Side-chain swaps in a minibinder against ClpS

The starting design is a 77-residue minibinder that lays two helices against a mostly helical surface of its target, the ATP-dependent Clp protease adaptor ClpS from a Phycisphaerales bacterium.

Target sequence: MPQDNESMPIDPPSFEESNETATATPELVEPIMDRLPPYAVLLHNDEVTDMLDVIETITDVTPLNRHRAVEVMLEAHMQGVSLVLTTHRELAELYMEQFESKGLTVTIEPAR

Starting design: SRSFFETVEKNLSRIVEALESGGYSINREKYREVLEDFLEIVEEREERARRRRMSREERERFEFFIEMLRELIRLLR

All structures and binding effects described here are predicted, and nothing has been measured.

The binder's opening loop and first helix lie along target E47, M51, L74, H77 and M78. Its second helix covers the hydrophobic target residues L52, I55 and V70 and forms salt bridges with target R66 and E75. Each design below makes swaps in the best binder so far, called the reference, which at first is the starting design.

1. Binder R2, in the opening loop, forms a salt bridge with target E47 and a backbone-to-backbone hydrogen bond with target M78. What does R to L at position 2 do? Result: The design is less likely to bind, by the model, and the reference stays. No reliable pose emerges, perhaps because leucine cannot offer the glutamate a polar partner.

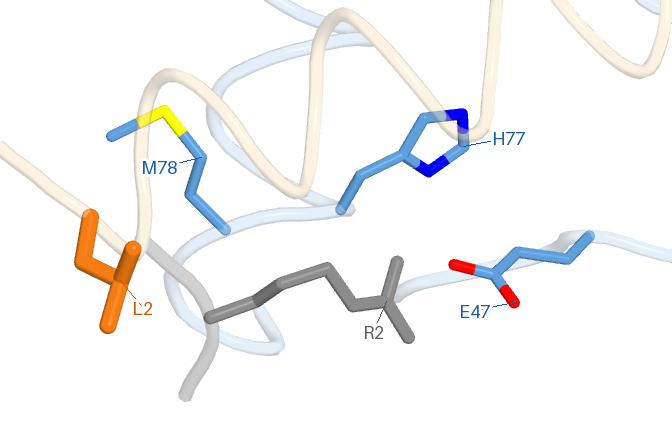
R to L at position 2, overlaid on the reference pose, with the old side chain gray, the new one orange and target E47, H77 and M78 blue. Each close-up shows one of several predicted models, with close polar atoms joined by dashes; the text goes by what most predictions agree on, which may be fewer bonds.

2. In the first helix, binder T7 rests on target M78, while binder R14 lies against target E47 and M51 and hydrogen-bonds to the backbone of T49. How do T to M at position 7 and R to N at position 14 fare? Result: The model finds binding far less likely and cannot place the binder with confidence. Asparagine is probably too short to replace arginine, though either swap could be responsible.

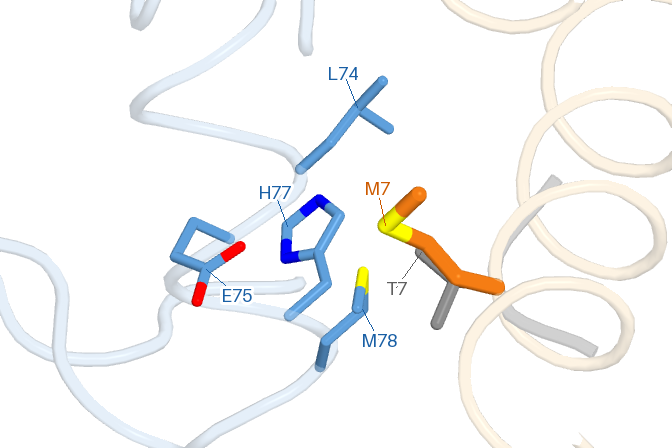
T to M at position 7, overlaid on the reference pose, near target L74, H77 and M78.

3. Binder S1 only grazes target M78 and Q79, and binder I15, in the first helix, sits against target M51. What follows from S to G at position 1 with I to L at position 15? Result: Predicted binding is less likely, with no dependable pose. Leucine's different branching may fit the methionine poorly, or glycine may loosen the opening loop.

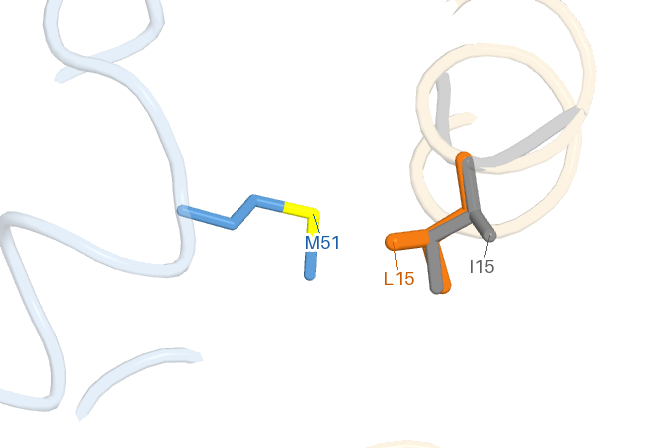
I to L at position 15, beside target M51.

4. Binder D37, in the second helix, forms a salt bridge with target R66 and touches target H67 and V70. Does D to N at position 37 matter? Result: By the model, this design is less likely to bind, and its placement is uncertain. Asparagine keeps aspartate's size without its charge, which suggests that attraction to the arginine counts.

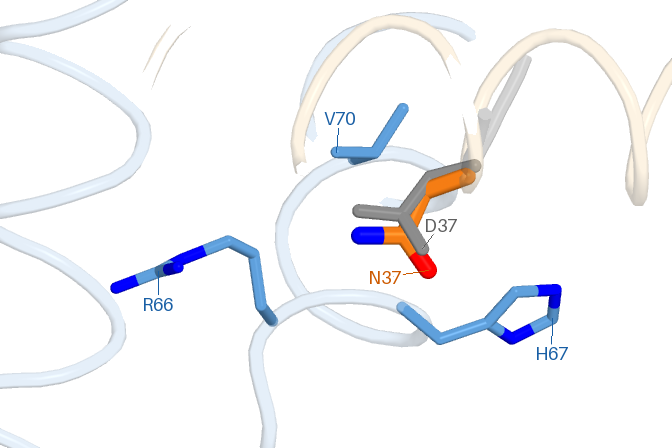
D to N at position 37, with target R66, H67 and V70.

5. Binder R14 reaches target E47, T49 and M51, while binder E44, in the second helix, sits near the like-charged target E71. What about R to H at position 14 with E to N at position 44? Result: Binding becomes far less likely in the model, which settles on no pose. Any relief of charge repulsion may be outweighed by losing arginine's reach, but the two effects cannot be separated.

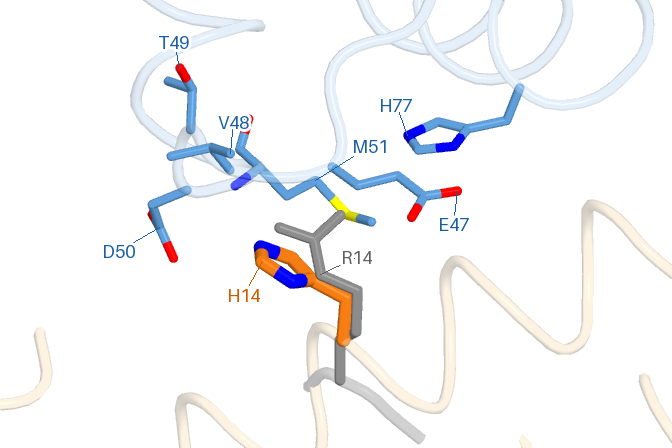
R to H at position 14, near target E47, T49 and M51.

6. Binder K10, in the first helix, forms a salt bridge with target E47, and binder E44 lies near target E71. How does the design respond to K to M at position 10 and E to P at position 44? Result: It is far less likely to bind, by the model, and has no reliable pose. Proline tends to disrupt helices, making it a plausible cause, although it is not tested alone.

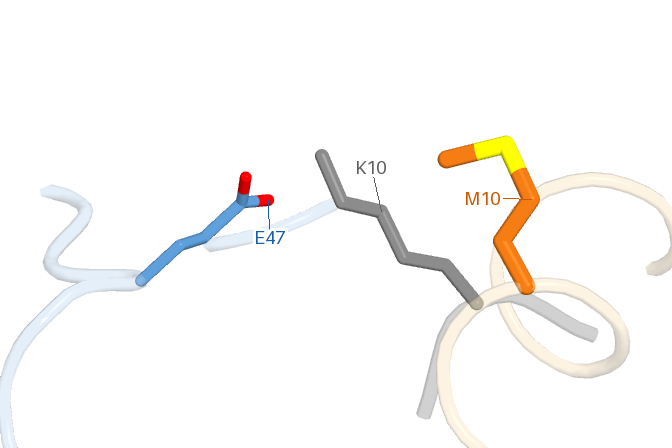
K to M at position 10, overlaid on the reference pose, beside target E47.

7. In the second helix, binder F38 presses on target V70, M73 and L74, and binder I41 on target V70, E71 and L74. What comes of F to L at position 38 with I to V at position 41? Result: The model rates binding less likely and leaves the pose unresolved. Valine may cover this patch less fully, or leucine's shape may suit it poorly.

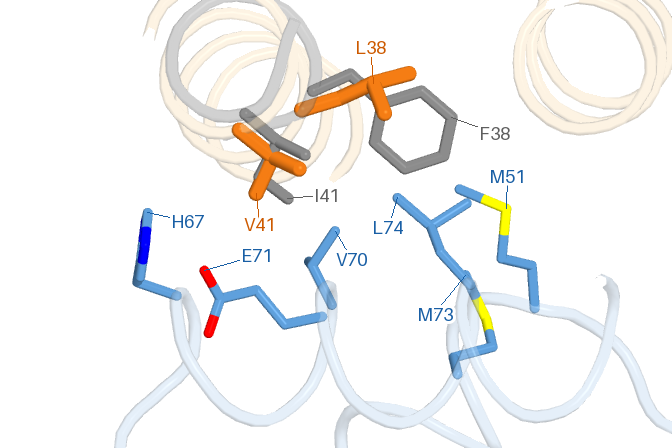
F to L at position 38 and I to V at position 41, facing target V70, E71, M73 and L74.

8. Binder R14 lies along target E47 and M51 and hydrogen-bonds to the target backbone at T49. What does R to I at position 14 do alone? Result: This design is far less likely to bind, according to the model, and cannot be placed reliably. Isoleucine's short, nonpolar side chain cannot make that hydrogen bond, which probably contributes.

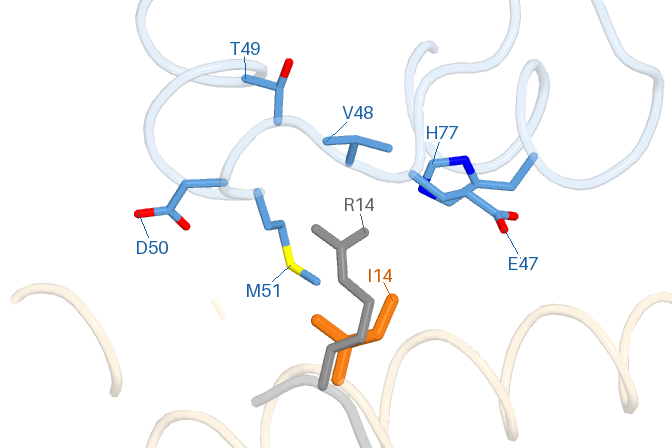
R to I at position 14, overlaid on the reference pose, near target E47, T49 and M51.

9. The ring of binder F38 sits on target V70, M73 and L74. How does F to I at position 38 fare? Result: The design is far more likely to bind, by the model, and becomes the reference. Binder I38 only brushes target V70 and L74, while binder N27 gains contact with target L52. Removing the ring may let the helix settle better, though the contacts do not fully explain the gain. Leucine also removes the ring in design 7, so its shape or the accompanying swap presumably accounts for the difference.

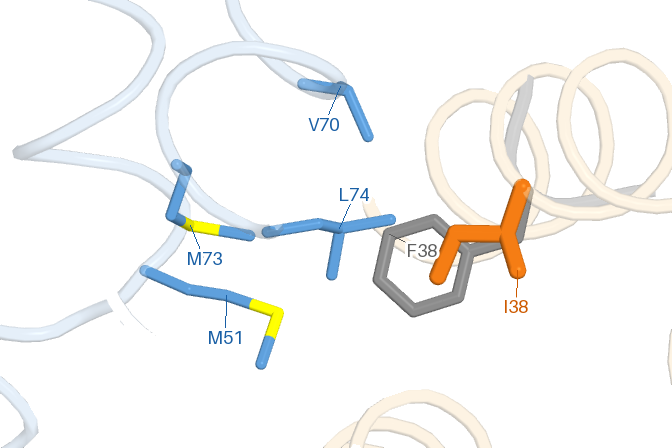
F to I at position 38, with target M51, V70, M73 and L74.

10. In the new reference, binder D37 keeps its salt bridge with target R66 and touches target V70. What happens with D to Y at position 37? Result: Modelled binding is far less likely, with no trustworthy pose. As with asparagine, the charge is gone, and tyrosine's bulk may add crowding.

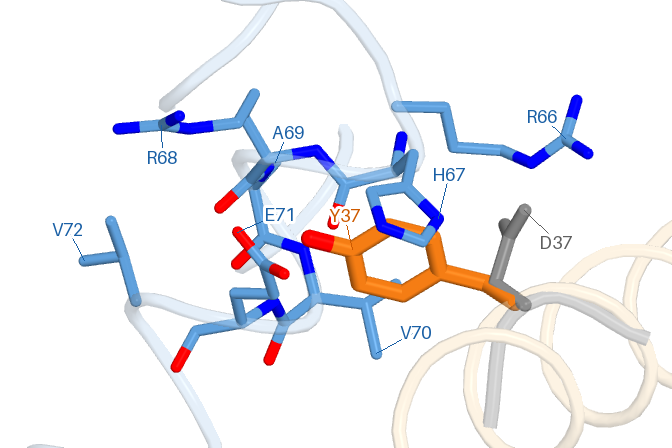
D to Y at position 37, overlaid on the reference pose, near target R66, H67 and V70.

11. Binder K30, in the second helix, rests on target L52 and forms a salt bridge with target E56. What is the effect of K to L at position 30? Result: The model makes this design less likely to bind. Binder L30 still touches target L52, but the salt bridge disappears, as does a hydrogen bond from binder Y31 to target D50. Hydrophobic contact alone seems not to replace these polar links.

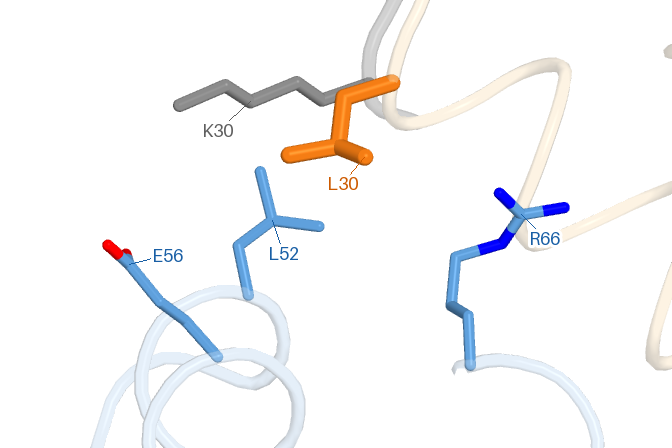
K to L at position 30, with target L52, E56 and R66.

12. Binder R14 still contacts target E47, M51 and the backbone of T49. How does R to I at position 14 fare with binder I38 in place? Result: Again binding is far less likely, by the model, and no pose is dependable. The need for arginine's reach and hydrogen bonding appears to hold in both backgrounds.

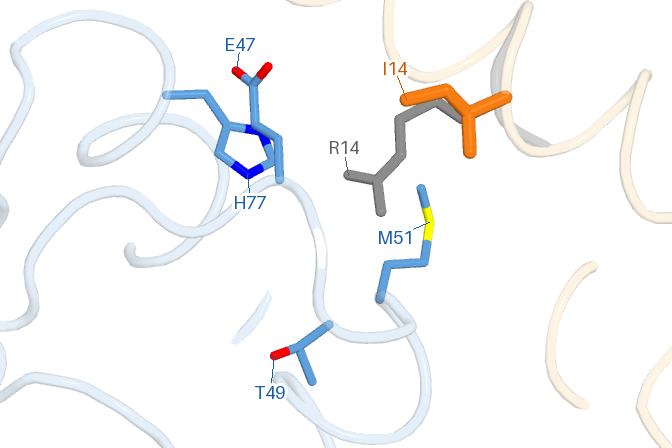
R to I at position 14, overlaid on the reference pose, with target E47, T49, M51 and H77.

13. Binder R2 forms a salt bridge with target E47 and hydrogen-bonds to the target backbone at H77 and M78, while binder T7 touches target L74 and M78. What do R to Y at position 2 and T to A at position 7 bring? Result: Together they make predicted binding less likely. Binder Y2 hydrogen-bonds to target E47, leans on target H77 and keeps the backbone link to target M78, but binder A7 scarcely reaches the target. Binder K10 gains contact with target E47, and binder E33 stops packing against target R66. Both the lost salt bridge and the thinner packing could contribute.

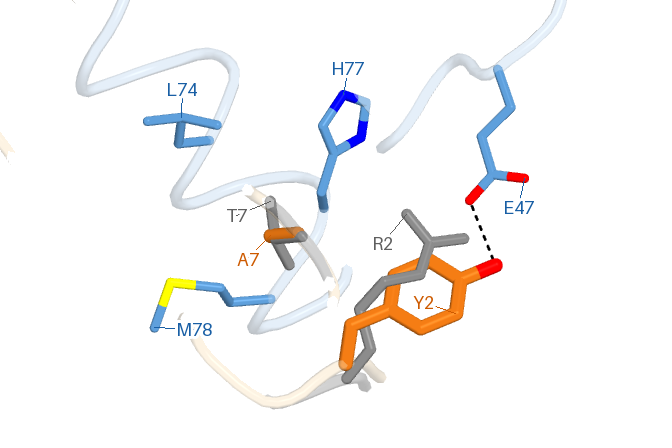
R to Y at position 2 and T to A at position 7, with the reference overlaid on the new pose, near target E47, L74, H77 and M78.

14. Binder S3, in the opening loop, makes only glancing contact with target M78. What does S to A at position 3 change? Result: By the model, the design is far less likely to bind. Binder A3 now rests on target M78, but binder R2 loses its salt bridge with target E47 and its backbone bond to target M78. The bridge from binder K30 to target E56 also goes. Serine may help hold the loop in a shape that positions its neighbor.

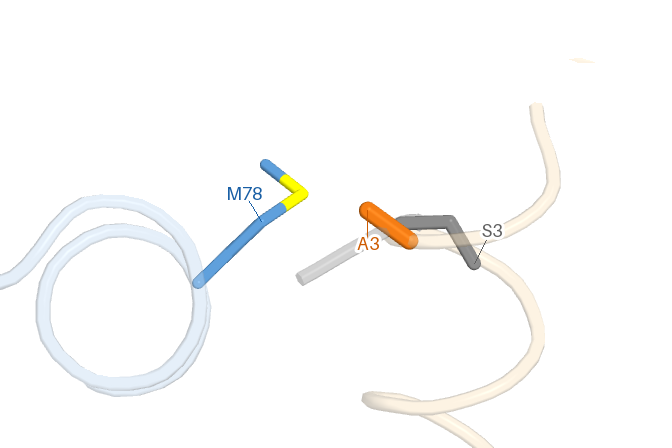
S to A at position 3, beside target M78.

15. Binder K30 touches target L52 and pairs with the charge of target E56. What about K to F at position 30? Result: The model judges binding far less likely. The ring spreads over target L52, I55, E56 and R66, without the salt bridge. Binder R14 loses contact with target M51, binder N27 with target L52, and binder Y31 its hydrogen bond to target D50. The added bulk probably shifts the binder away from these contacts.

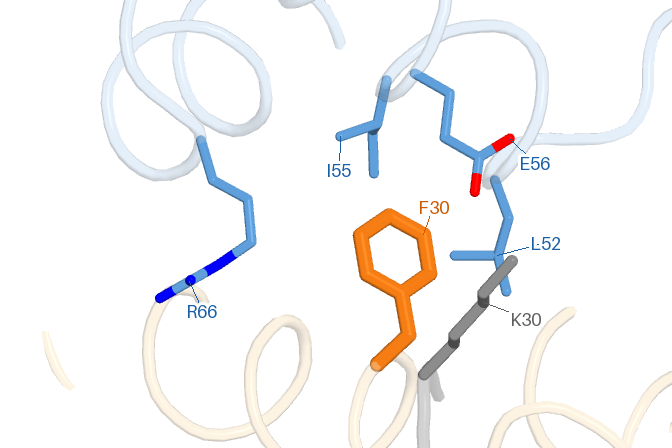
K to F at position 30, with target L52, I55, E56 and R66.

16. Binder S3 grazes target M78, while binder Y31, in the second helix, hydrogen-bonds to target D50 and lies on target M51 and L52. How do S to A at position 3 and Y to R at position 31 fare? Result: The design is far less likely to bind in the model, and its pose is uncertain. The alanine swap causes a large drop alone, so the arginine's effect is unknown.

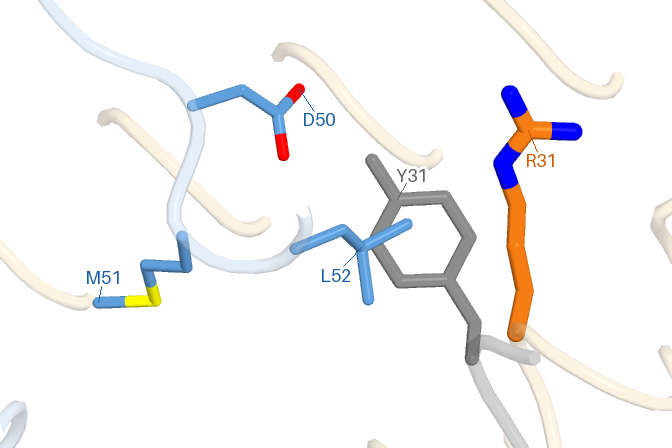
Y to R at position 31, with target D50, M51 and L52.

17. In the reference, binder K10 has no lasting target contact, and binder E33, in the second helix, lies against target R66 and forms a salt bridge with it. What follows from K to M at position 10 with E to D at position 33? Result: Binding is more likely, by the model, and both swaps join I38 in the reference. Binder M10 settles on target E47 and H77, binder D33 touches target R66 without the salt bridge, and binder I41 gains contact with target H67. The added packing may outweigh the lost bridge, but neither swap can be credited alone.

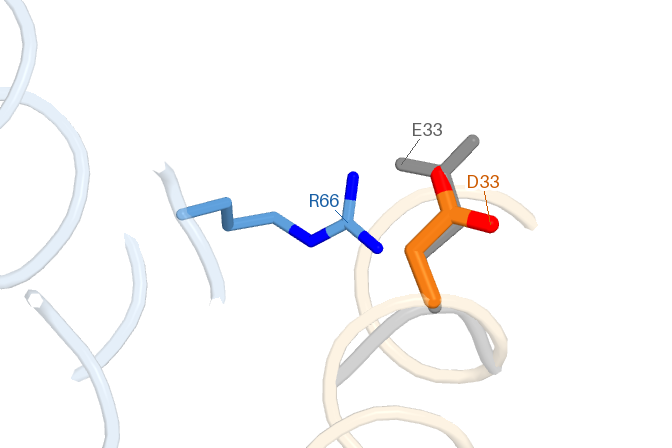
E to D at position 33, beside target R66.

18. Binder N11, in the first helix, touches target M51 and L74 and hydrogen-bonds to target H77, while binder V34, in the second, rests on target I55. What do N to F at position 11 and V to I at position 34 do? Result: The model finds this design less likely to bind, so the reference stands. Binder F11 contacts target M51, L52, I55, M73 and L74 but lacks the hydrogen bond, and binder I34 only skims target L52 and R66. Binder M10 moves from target E47 to M51. Binder R14 trades its bond to the backbone of target T49 for a salt bridge with target D50, and binder R2 loses its bond to the backbone of target H77. Wider hydrophobic contact apparently does not repay the lost hydrogen bonds, though the swaps are not separated.

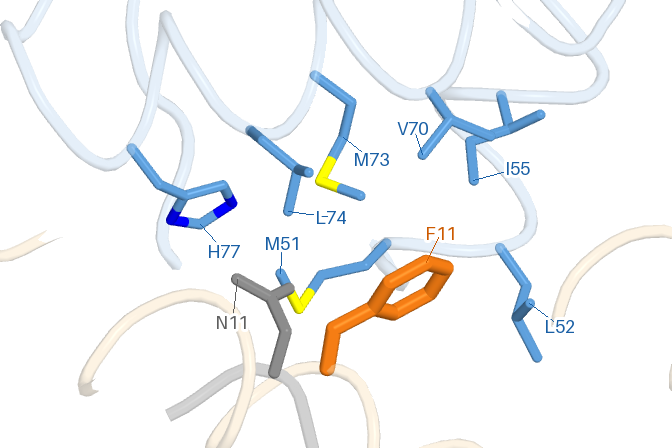
N to F at position 11, near target M51, L52, I55, M73, L74 and H77.

The best overall is design 17, which carries K to M at position 10, E to D at position 33 and F to I at position 38. By the model, it is far more likely to bind than the starting design, and its interface is confidently predicted.

Final design: SRSFFETVEMNLSRIVEALESGGYSINREKYRDVLEDILEIVEEREERARRRRMSREERERFEFFIEMLRELIRLLR

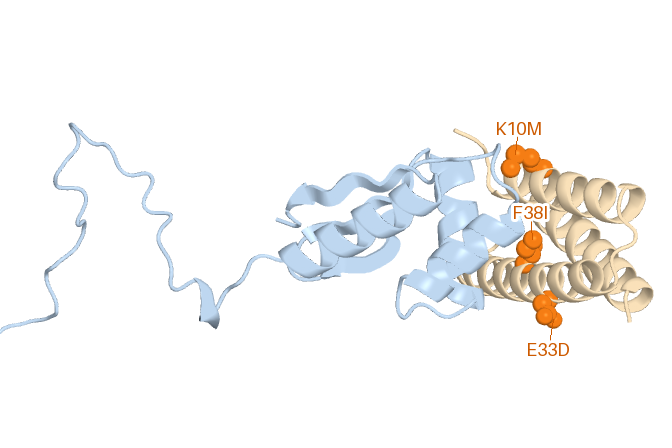
The final complex, with the target pale blue, the binder pale orange and the side chains that differ from the start as orange spheres.

The predictions favor a binder that combines polar anchors with modestly sized hydrophobic side chains. Single swaps support arginine at binder position 14, reaching the backbone of target T49, aspartate at 37, opposite target R66, and lysine at 30, opposite target E56. They also support arginine at 2, paired with target E47, and serine beside it at 3.

Over target V70 and L74, the predictions prefer isoleucine to phenylalanine at binder position 38. Methionine at 10 and aspartate at 33 are favored as a pair. Binder T7, I15, V34 and I41 supply packing, and binder N11 and Y31 add hydrogen bonds, but these are changed only in pairs, so their individual needs are less certain.

The changes to avoid, by the model, are removing the charges at binder positions 2, 14, 30 and 37, placing aromatic rings at 30 or 37, and probably putting proline in the second helix. A side chain that touches more of the target is not favored here when it costs the surrounding hydrogen bonds and salt bridges.